# Side-chain replacements in a nanobody against an Ignicoccus ArsR family regulator

The target is an ArsR family transcriptional regulator from Ignicoccus, possibly a single domain of it.

Target sequence: MGTDKTRTWRSRPLAFMIYNLITAKGSVKLSELQESLSYVPPFKDAGISKTELLKALMYLELNGLVHVRRDRSDYIITLLEKAPSQS

The binder is a nanobody, numbered sequentially along its chain.

Starting design: QVQLVETGGGLVQPGGSLKLSCAASGSTSNIDAMGWYRQAPGKQRELVATMLDDGEIISEDSVKGRFTISRDNAKNTVYLQMNSLKPEDTAVYYCNAKDFDGSGPSYWGQGTQVTVSS

A model of the two together, with the target as the first chain:
Amino acid sequence: MGTDKTRTWRSRPLAFMIYNLITAKGSVKLSELQESLSYVPPFKDAGISKTELLKALMYLELNGLVHVRRDRSDYIITLLEKAPSQS
Amino acid sequence: QVQLVETGGGLVQPGGSLKLSCAASGSTSNIDAMGWYRQAPGKQRELVATMLDDGEIISEDSVKGRFTISRDNAKNTVYLQMNSLKPEDTAVYYCNAKDFDGSGPSYWGQGTQVTVSS
């Protein structure tokens, strides 16, 4: 199936990788994400700015997957895996 | 509770300009970020530009250099100056406000239609 050009969070490599990291830990700080992602292809060589991280997190939050809050000079990101869709 | 009201949308030719306004009212003292998202038909909503309370601007690369976000704190109003508009900018533009100190959801306006068509 063709690549979706609508910039969904699943097709954005950074947002996808952040989501996977958060699901493993439950919550992380923005500074910790920046450090962890500096070792991950495809972002390993270019590094990742705070602004690019926040942009990716805004997409995850827009899709209801995380909550971003301020903690002094840093941000805390928590997984919004509330009650799963229970029928 | 925060209410957001967008104005300034409309029909414009490619290359034209529009200025959107979003006025916030209600319990606005805790709003830490205000900005703009857009949603084209059949697509997911995407970030356009947002301004944090420290003045930092986060925007999509596709609008950098063409769109400028600004804020009037006395009026609790955020603006989006859109220049060099292209047909792909056609969308409903939504204002968004966020309180980073709370755990509640973002606040959204009802949206204003921008159509770029010859």
């Amino acid at each position: 199936m063709g690549t979706d050009k609508t910039r969904t969070w699943r097709s954005r490599p950074l947002a996808f990788m952040i989501y996977n990291l958060i699901t493993a830990k439950g919550s992380v700080k923005l500074s910790e994400l920046q450090e962890s992602l500096s070792y991950v292809p495809p972002f390993k060589d270019a590094g990742i700015s705070k602004t690019e991280l926040l942009k990716a997190l805004m997409y995850l939050e827009l899709n209801g997957l995380v909550h971003v809050r301020r903690d002094r000079s840093d941000y805390i990101i928590t997984l919004l895996e509330k009650a799963p869709s229970q029928s | 509770q925060v209410q957001l009201v967008e104005t300034g949308g409309g029909l414009v030719q490619p290359g034209g300009s529009l200025k959107l306004s979003c006025a916030a009212s209600g319990s606005t003292s805790n709003i830490d970020a205000m900005g703009w998202y857009r949603q084209a038909p059949g697509k997911q909503r995407e970030l356009v530009a947002t301004m944090l309370d420290d003045g930092e601007i986060i925007s999509e690369d596709s609008v950098k250099g063409r769109f400028t976000i600004s804020r009037d704190n006395a009026k609790n109003t955020v603006y989006l100056q859109m220049n060099s508009l292209k047909p792909e900018d056609t969308a409903v533009y939504y204002c968004n406000a966020k309180d980073f100190d709370g755990s509640g959801p973002s606040y959204w306006g009802q949206g204003t239609q921008v159509t770029v068509s010859s």

The site centres on a target helix, Lys50 to Leu62, and adjoining strand residues His67 to Arg70 and Tyr75. The binder's framework and CDR2 mainly cover the helix, while CDR3 reaches the strands. Every structure and binding effect described here is computed, not measured. Each design is made from the working design, the best so far, and displaces it only by improving on it.

## D32Y + L52F + G104T

Computed against the starting design, D32Y + L52F + G104T is about flat for binding. Tyr32 hydrogen-bonds to the backbone of target Val68, and Phe52 fills in against target Leu54, Met58 and Tyr75, where the old residues made little contact. Possibly offsetting this, binder Phe100 loses some packing and binder Ser59 its hydrogen bond. Thr104 makes no lasting contact.

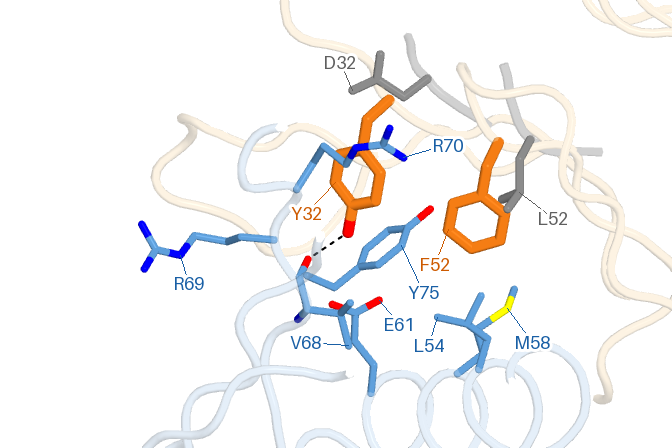
D32Y and L52F near target Met58, Val68 and Tyr75, with old side chains gray, new ones orange and target residues blue. Each close-up shows one of several predicted models, with close polar atoms joined by dashes; the discussion ignores those that don't recur across predictions.

## G102S + G104L

After G102S + G104L, predicted affinity is about the same. Position 102 bonds to target His67 through its backbone, which serine preserves. Leu104, like glycine, only grazes that histidine.

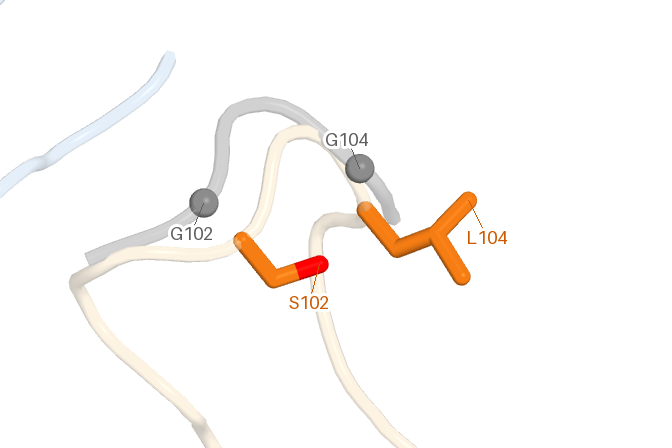
G102S and G104L, with no target residue close enough to draw.

## D53Y + I58S + G104D

Should the binder carry D53Y + I58S + G104D, its predicted affinity falls sharply, and no reliable pose emerges. The replacements remove a salt bridge to target Arg70 and the isoleucine that lay against target Thr51, Leu54, Lys55 and Met58. A small, polar serine probably covers that patch poorly.

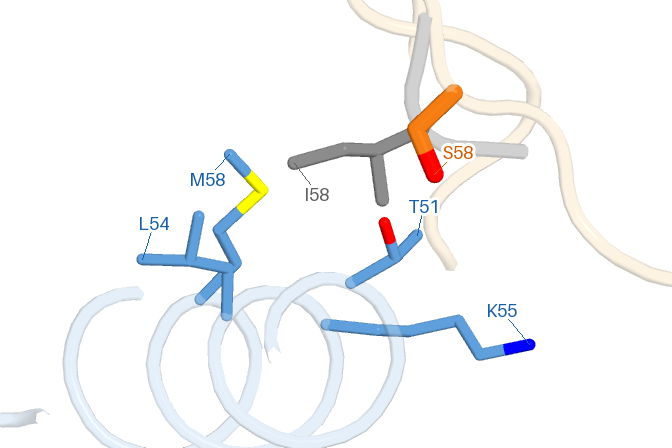
I58S laid onto the earlier pose, beside target Thr51, Leu54, Lys55 and Met58.

## I58E + K98Y + S103H

On the predictions, I58E + K98Y + S103H is a large loss for binding, with no dependable placement. Glutamate brings charge to the helix patch, and Tyr98 cannot reproduce lysine's salt bridge to target Glu61. Either could matter more than position 103, which was peripheral.

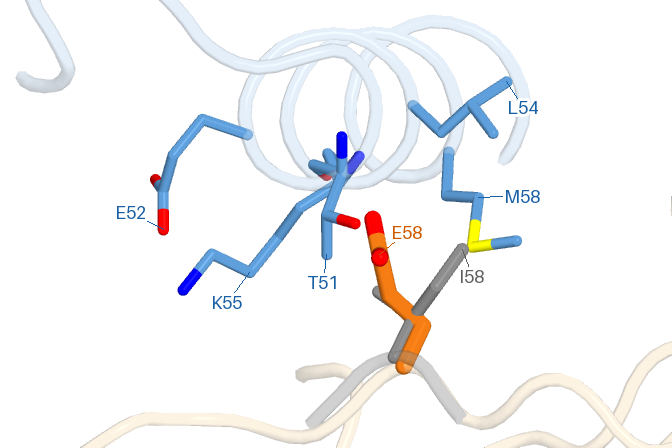
I58E laid onto the earlier pose, near target Glu52, Lys55 and Met58.

## K98F + F100Y

Carrying K98F + F100Y, the binder is severely impaired in predicted binding and cannot be positioned with confidence. The charged partner of target Glu61 is gone, and the ring that rested on the target strands acquires a hydroxyl. The lost charge is a plausible cause, but is not isolated.

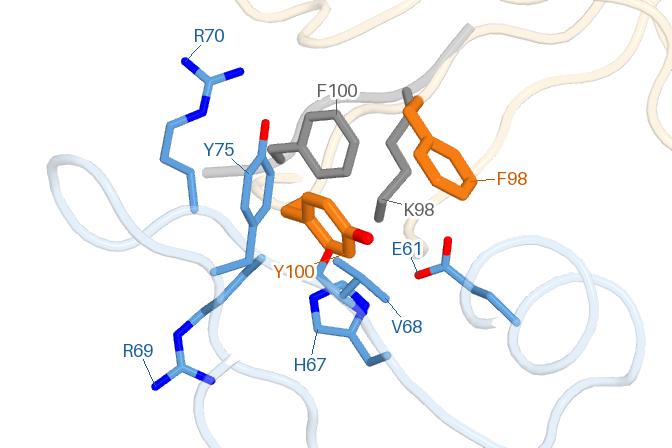
F100Y and K98F laid onto the earlier pose, near target Glu61, Val68 and Tyr75.

## I58D + S59Q + K98D

In the I58D + S59Q + K98D variant, modelled recognition is far poorer and the pose is uncertain. In the earlier arrangement, Asp58 would meet a largely nonpolar patch and Asp98 would face the like charge of target Glu61. Position 59 bonded through its backbone, making glutamine a less obvious cause.

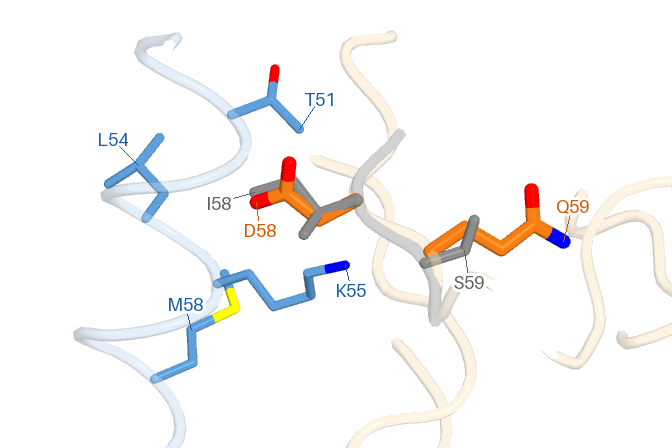
I58D and S59Q laid onto the earlier pose, beside target Thr51, Lys55 and Met58.

## D53F + F100V

The computed effect of D53F + F100V is roughly neutral for binding. Phe53 trades a salt bridge with target Arg70 for packing against it. Val100 gives up phenylalanine's strand packing and backbone hydrogen bond. The contacts do not explain why this costs so little.

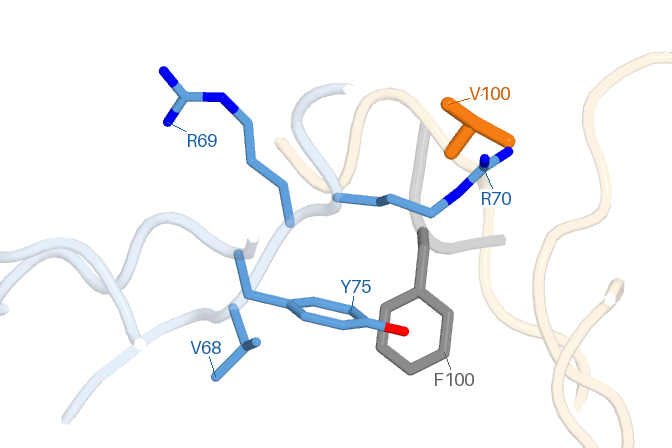
F100V beside target Val68, Arg69, Arg70 and Tyr75.

## I57V + I58P

After I57V + I58P, predicted affinity is much lower, and no trustworthy pose remains. Binder Ile57 only brushed target Thr51, whereas Ile58 sat squarely on the helix. Proline lacks a backbone NH and may distort this stretch of CDR2.

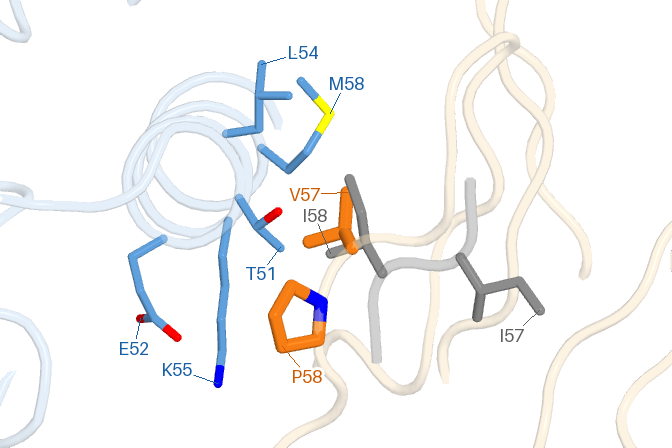
I58P and I57V near target Thr51, Lys55 and Met58.

## I58V + F100W

With I58V + F100W, affinity is expected to rise, and this becomes the working design. Val58 keeps isoleucine's contacts except target Leu54. Trp100 retains the backbone bond to target Arg70 and most strand packing, while reaching target Met58 and hydrogen-bonding to target Glu61. Its larger ring and NH plausibly help by linking helix and strand. Binder Gln44 also picks up target Lys5 and Thr6.

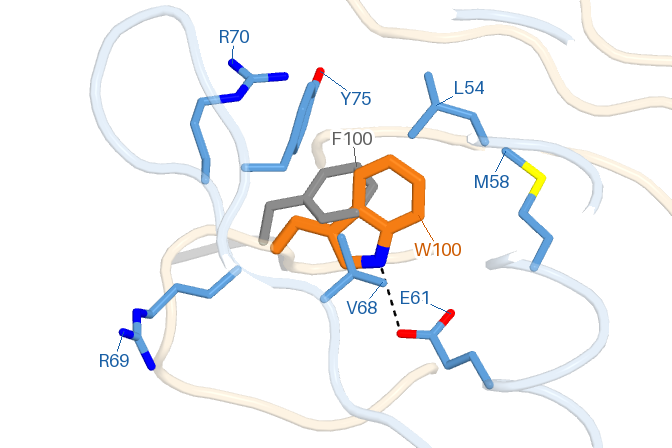
F100W among target Met58, Glu61, Val68, Arg70 and Tyr75.

## V58I + W100F + G102P

As modelled, V58I + W100F + G102P is a loss for binding. The binder adopts another pose, with Ile58 on target Tyr59, Leu62 and Asn63, Phe100 on the helix, and Pro102 on target Val68 and Tyr75. This sequence is the starting design plus G102P, so proline appears to drive the shift, perhaps by constraining CDR3.

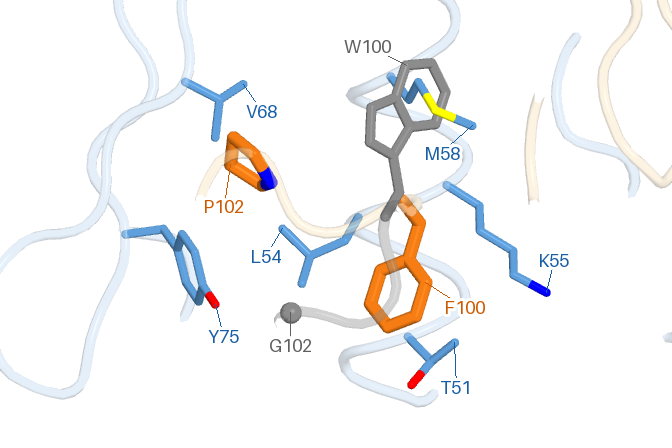
W100F and G102P, with the old binder laid onto the new pose, near target Leu54, Lys55, Val68 and Tyr75.

## T50S + K98R + S106D

Carrying T50S + K98R + S106D, the binder is impaired in predicted binding. Ser50 and Arg98 both lose packing on target Met58. Arginine keeps the salt bridge to target Glu61, but Asp106 places a like charge beside that glutamate. A new bridge from binder Asp54 to target Lys50 apparently fails to compensate.

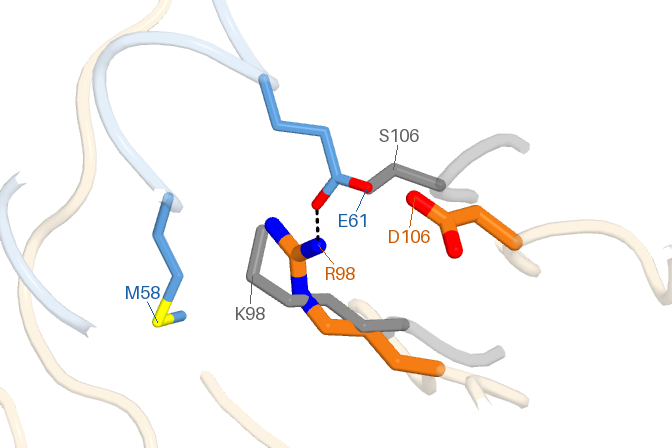
K98R and S106D near target Met58 and Glu61.

## V58T + G104E

In the V58T + G104E variant, computed recognition is poorer. Threonine resembles valine in shape but is more polar, and it keeps only target Lys55, losing target Thr51 and Met58. This again suggests a preference for hydrocarbon here, although Glu104, which finds no stable partner, may contribute.

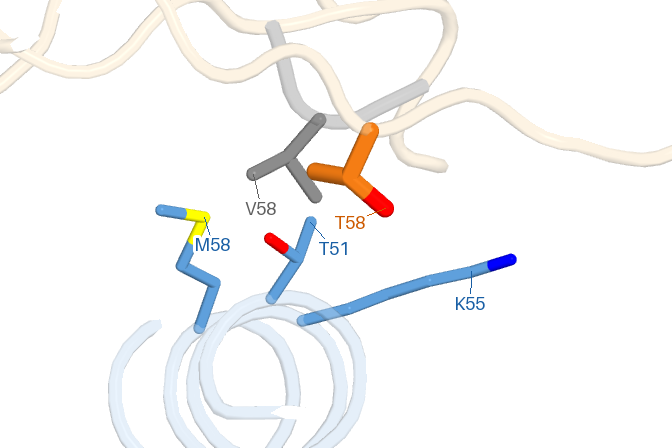
V58T beside target Thr51, Lys55 and Met58.

## V58N + S59Q + G104Y

Computed against the working design, V58N + S59Q + G104Y is strongly negative for binding and yields no credible pose. Asparagine replaces valine's nonpolar contact with an amide, consistent with the other polar replacements at 58. The added bulk at 59 and 104 cannot be assessed separately.

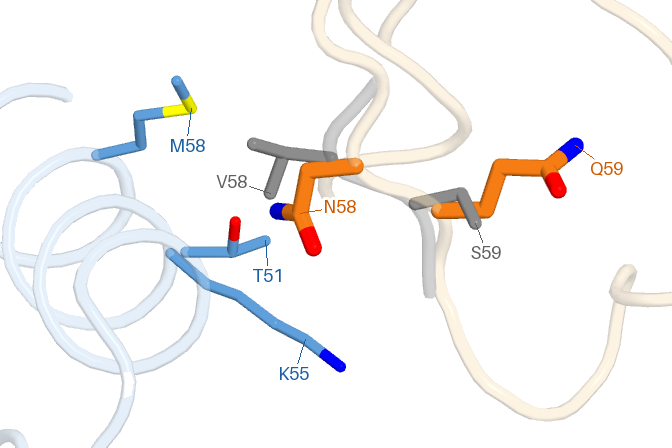
V58N and S59Q laid onto the earlier pose, near target Thr51, Lys55 and Met58.

## T50D + K98R

After T50D + K98R, predicted affinity is far lower and the placement is unreliable. Arg98 allowed a pose earlier, so suspicion falls on Asp50, which would press a charge against target Met58 where threonine had packed.

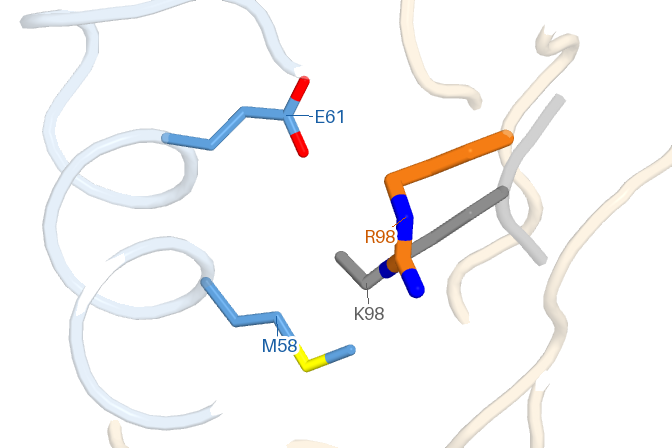
K98R beside target Met58 and Glu61.

## K98N + W100V

Should the binder carry K98N + W100V, its expected affinity drops steeply, without a convincing pose. Both side chains that gripped target Met58 and Glu61 are replaced. Val100 was tolerated alongside Lys98 and Phe53, which points toward the lysine's removal or the combined loss.

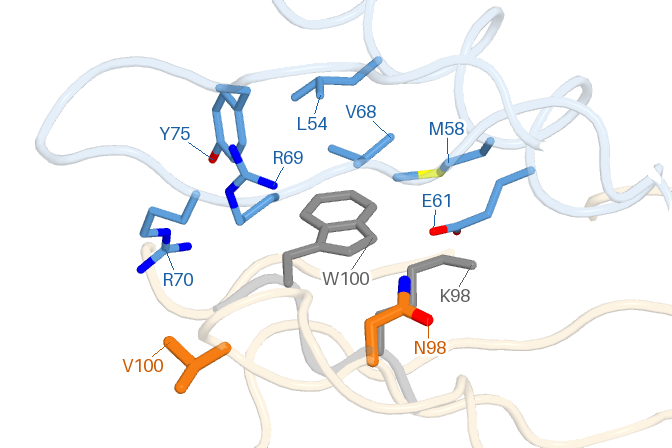
W100V and K98N laid onto the earlier pose, near target Met58, Glu61 and Val68.

## D101S + P105R

By prediction, D101S + P105R is a gain for binding, and both replacements join the working design. Ser101, like aspartate, only skims target Arg70, and position 105 has no persistent contact before or after. Binder Trp100 adds packing on target Glu61. The contacts explain little, though a change in CDR3 shape or charge is possible.

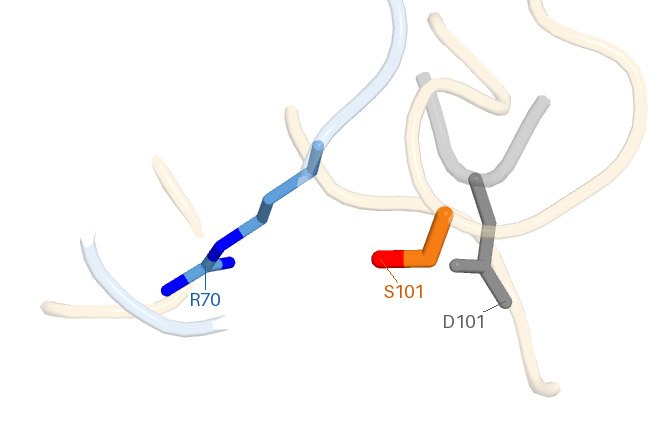
D101S beside target Arg70.

## S59N + G104A

Carrying S59N + G104A, the binder is essentially unchanged in predicted binding. Asn59 preserves the backbone bond to target Lys55, and Ala104 settles against target His67, which glycine scarcely reached. Small packing gains elsewhere may be cancelled by losses, including the bridge from binder Asp53 to target Arg70.

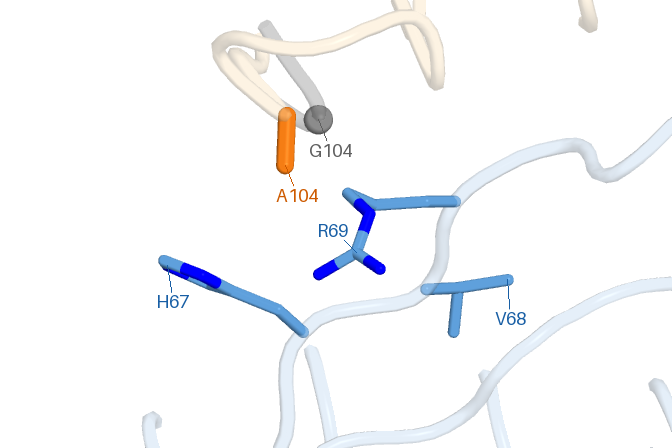
G104A near target His67, Val68 and Arg69.

## T50V + E56L + G104S

In the T50V + E56L + G104S variant, modelled recognition is better, and all three replacements are kept. Val50 maintains contact with target Met58 using a fully nonpolar side chain. Leu56 exchanges a hydrogen bond to target Thr51 for packing on it and on target Lys50. Ser104 hydrogen-bonds to target His67 and the backbone of target Val68, where glycine made only glancing contact. Each may help, and the gain comes despite binder Asp53 losing its salt bridge.

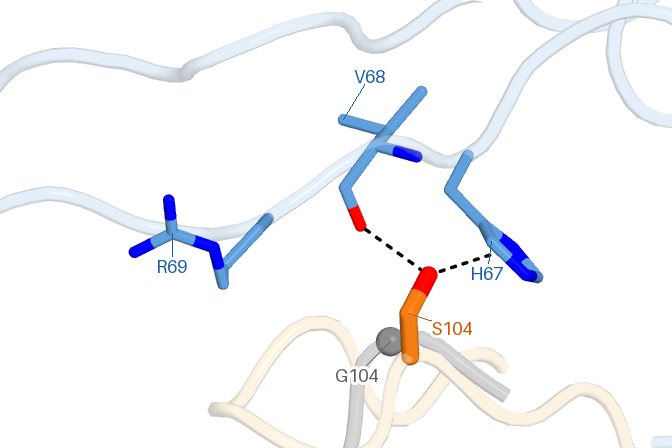
G104S near target His67, Val68 and Arg69.

## The resulting design

The best design carries T50V + E56L + I58V + F100W + D101S + G104S + P105R. Its predicted binding is far better than that of the start, and its interface is modelled with confidence.

Final sequence: QVQLVETGGGLVQPGGSLKLSCAASGSTSNIDAMGWYRQAPGKQRELVAVMLDDGLIVSEDSVKGRFTISRDNAKNTVYLQMNSLKPEDTAVYYCNAKDWSGSSRSYWGQGTQVTVSS

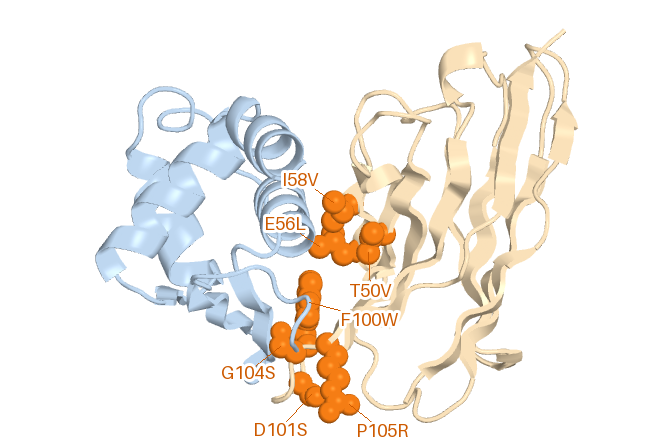
The whole final complex, with the target pale blue, the binder pale orange and side chains that differ from the start as orange spheres.

## What this target wants from a binder

The predictions favor nonpolar cover for the target helix around Thr51 and Met58, supplied by binder Val50, Leu56 and Val58. Binder Tyr37, Arg45 and Trp108 rest on target Leu62, and binder Leu47 and Glu60 engage target Tyr59. Binder Asp61 and the backbone at 59 hold target Lys55.

In CDR3, they favor lysine at 98 to pair with target Glu61, tryptophan at 100 to span helix and strand, and a small hydrogen-bonding residue at 104 beside target His67. The salt bridge from binder Asp53 appears dispensable, and binder Asp32 pairs with target Arg70 in the final model.

The predictions disfavor polar, charged or proline residues at binder position 58, loss of the positive charge at 98, acidic residues at 50 or 106, and proline at 102. Because replacements always came in groups, these preferences are inferences from recurring patterns and modelled contacts.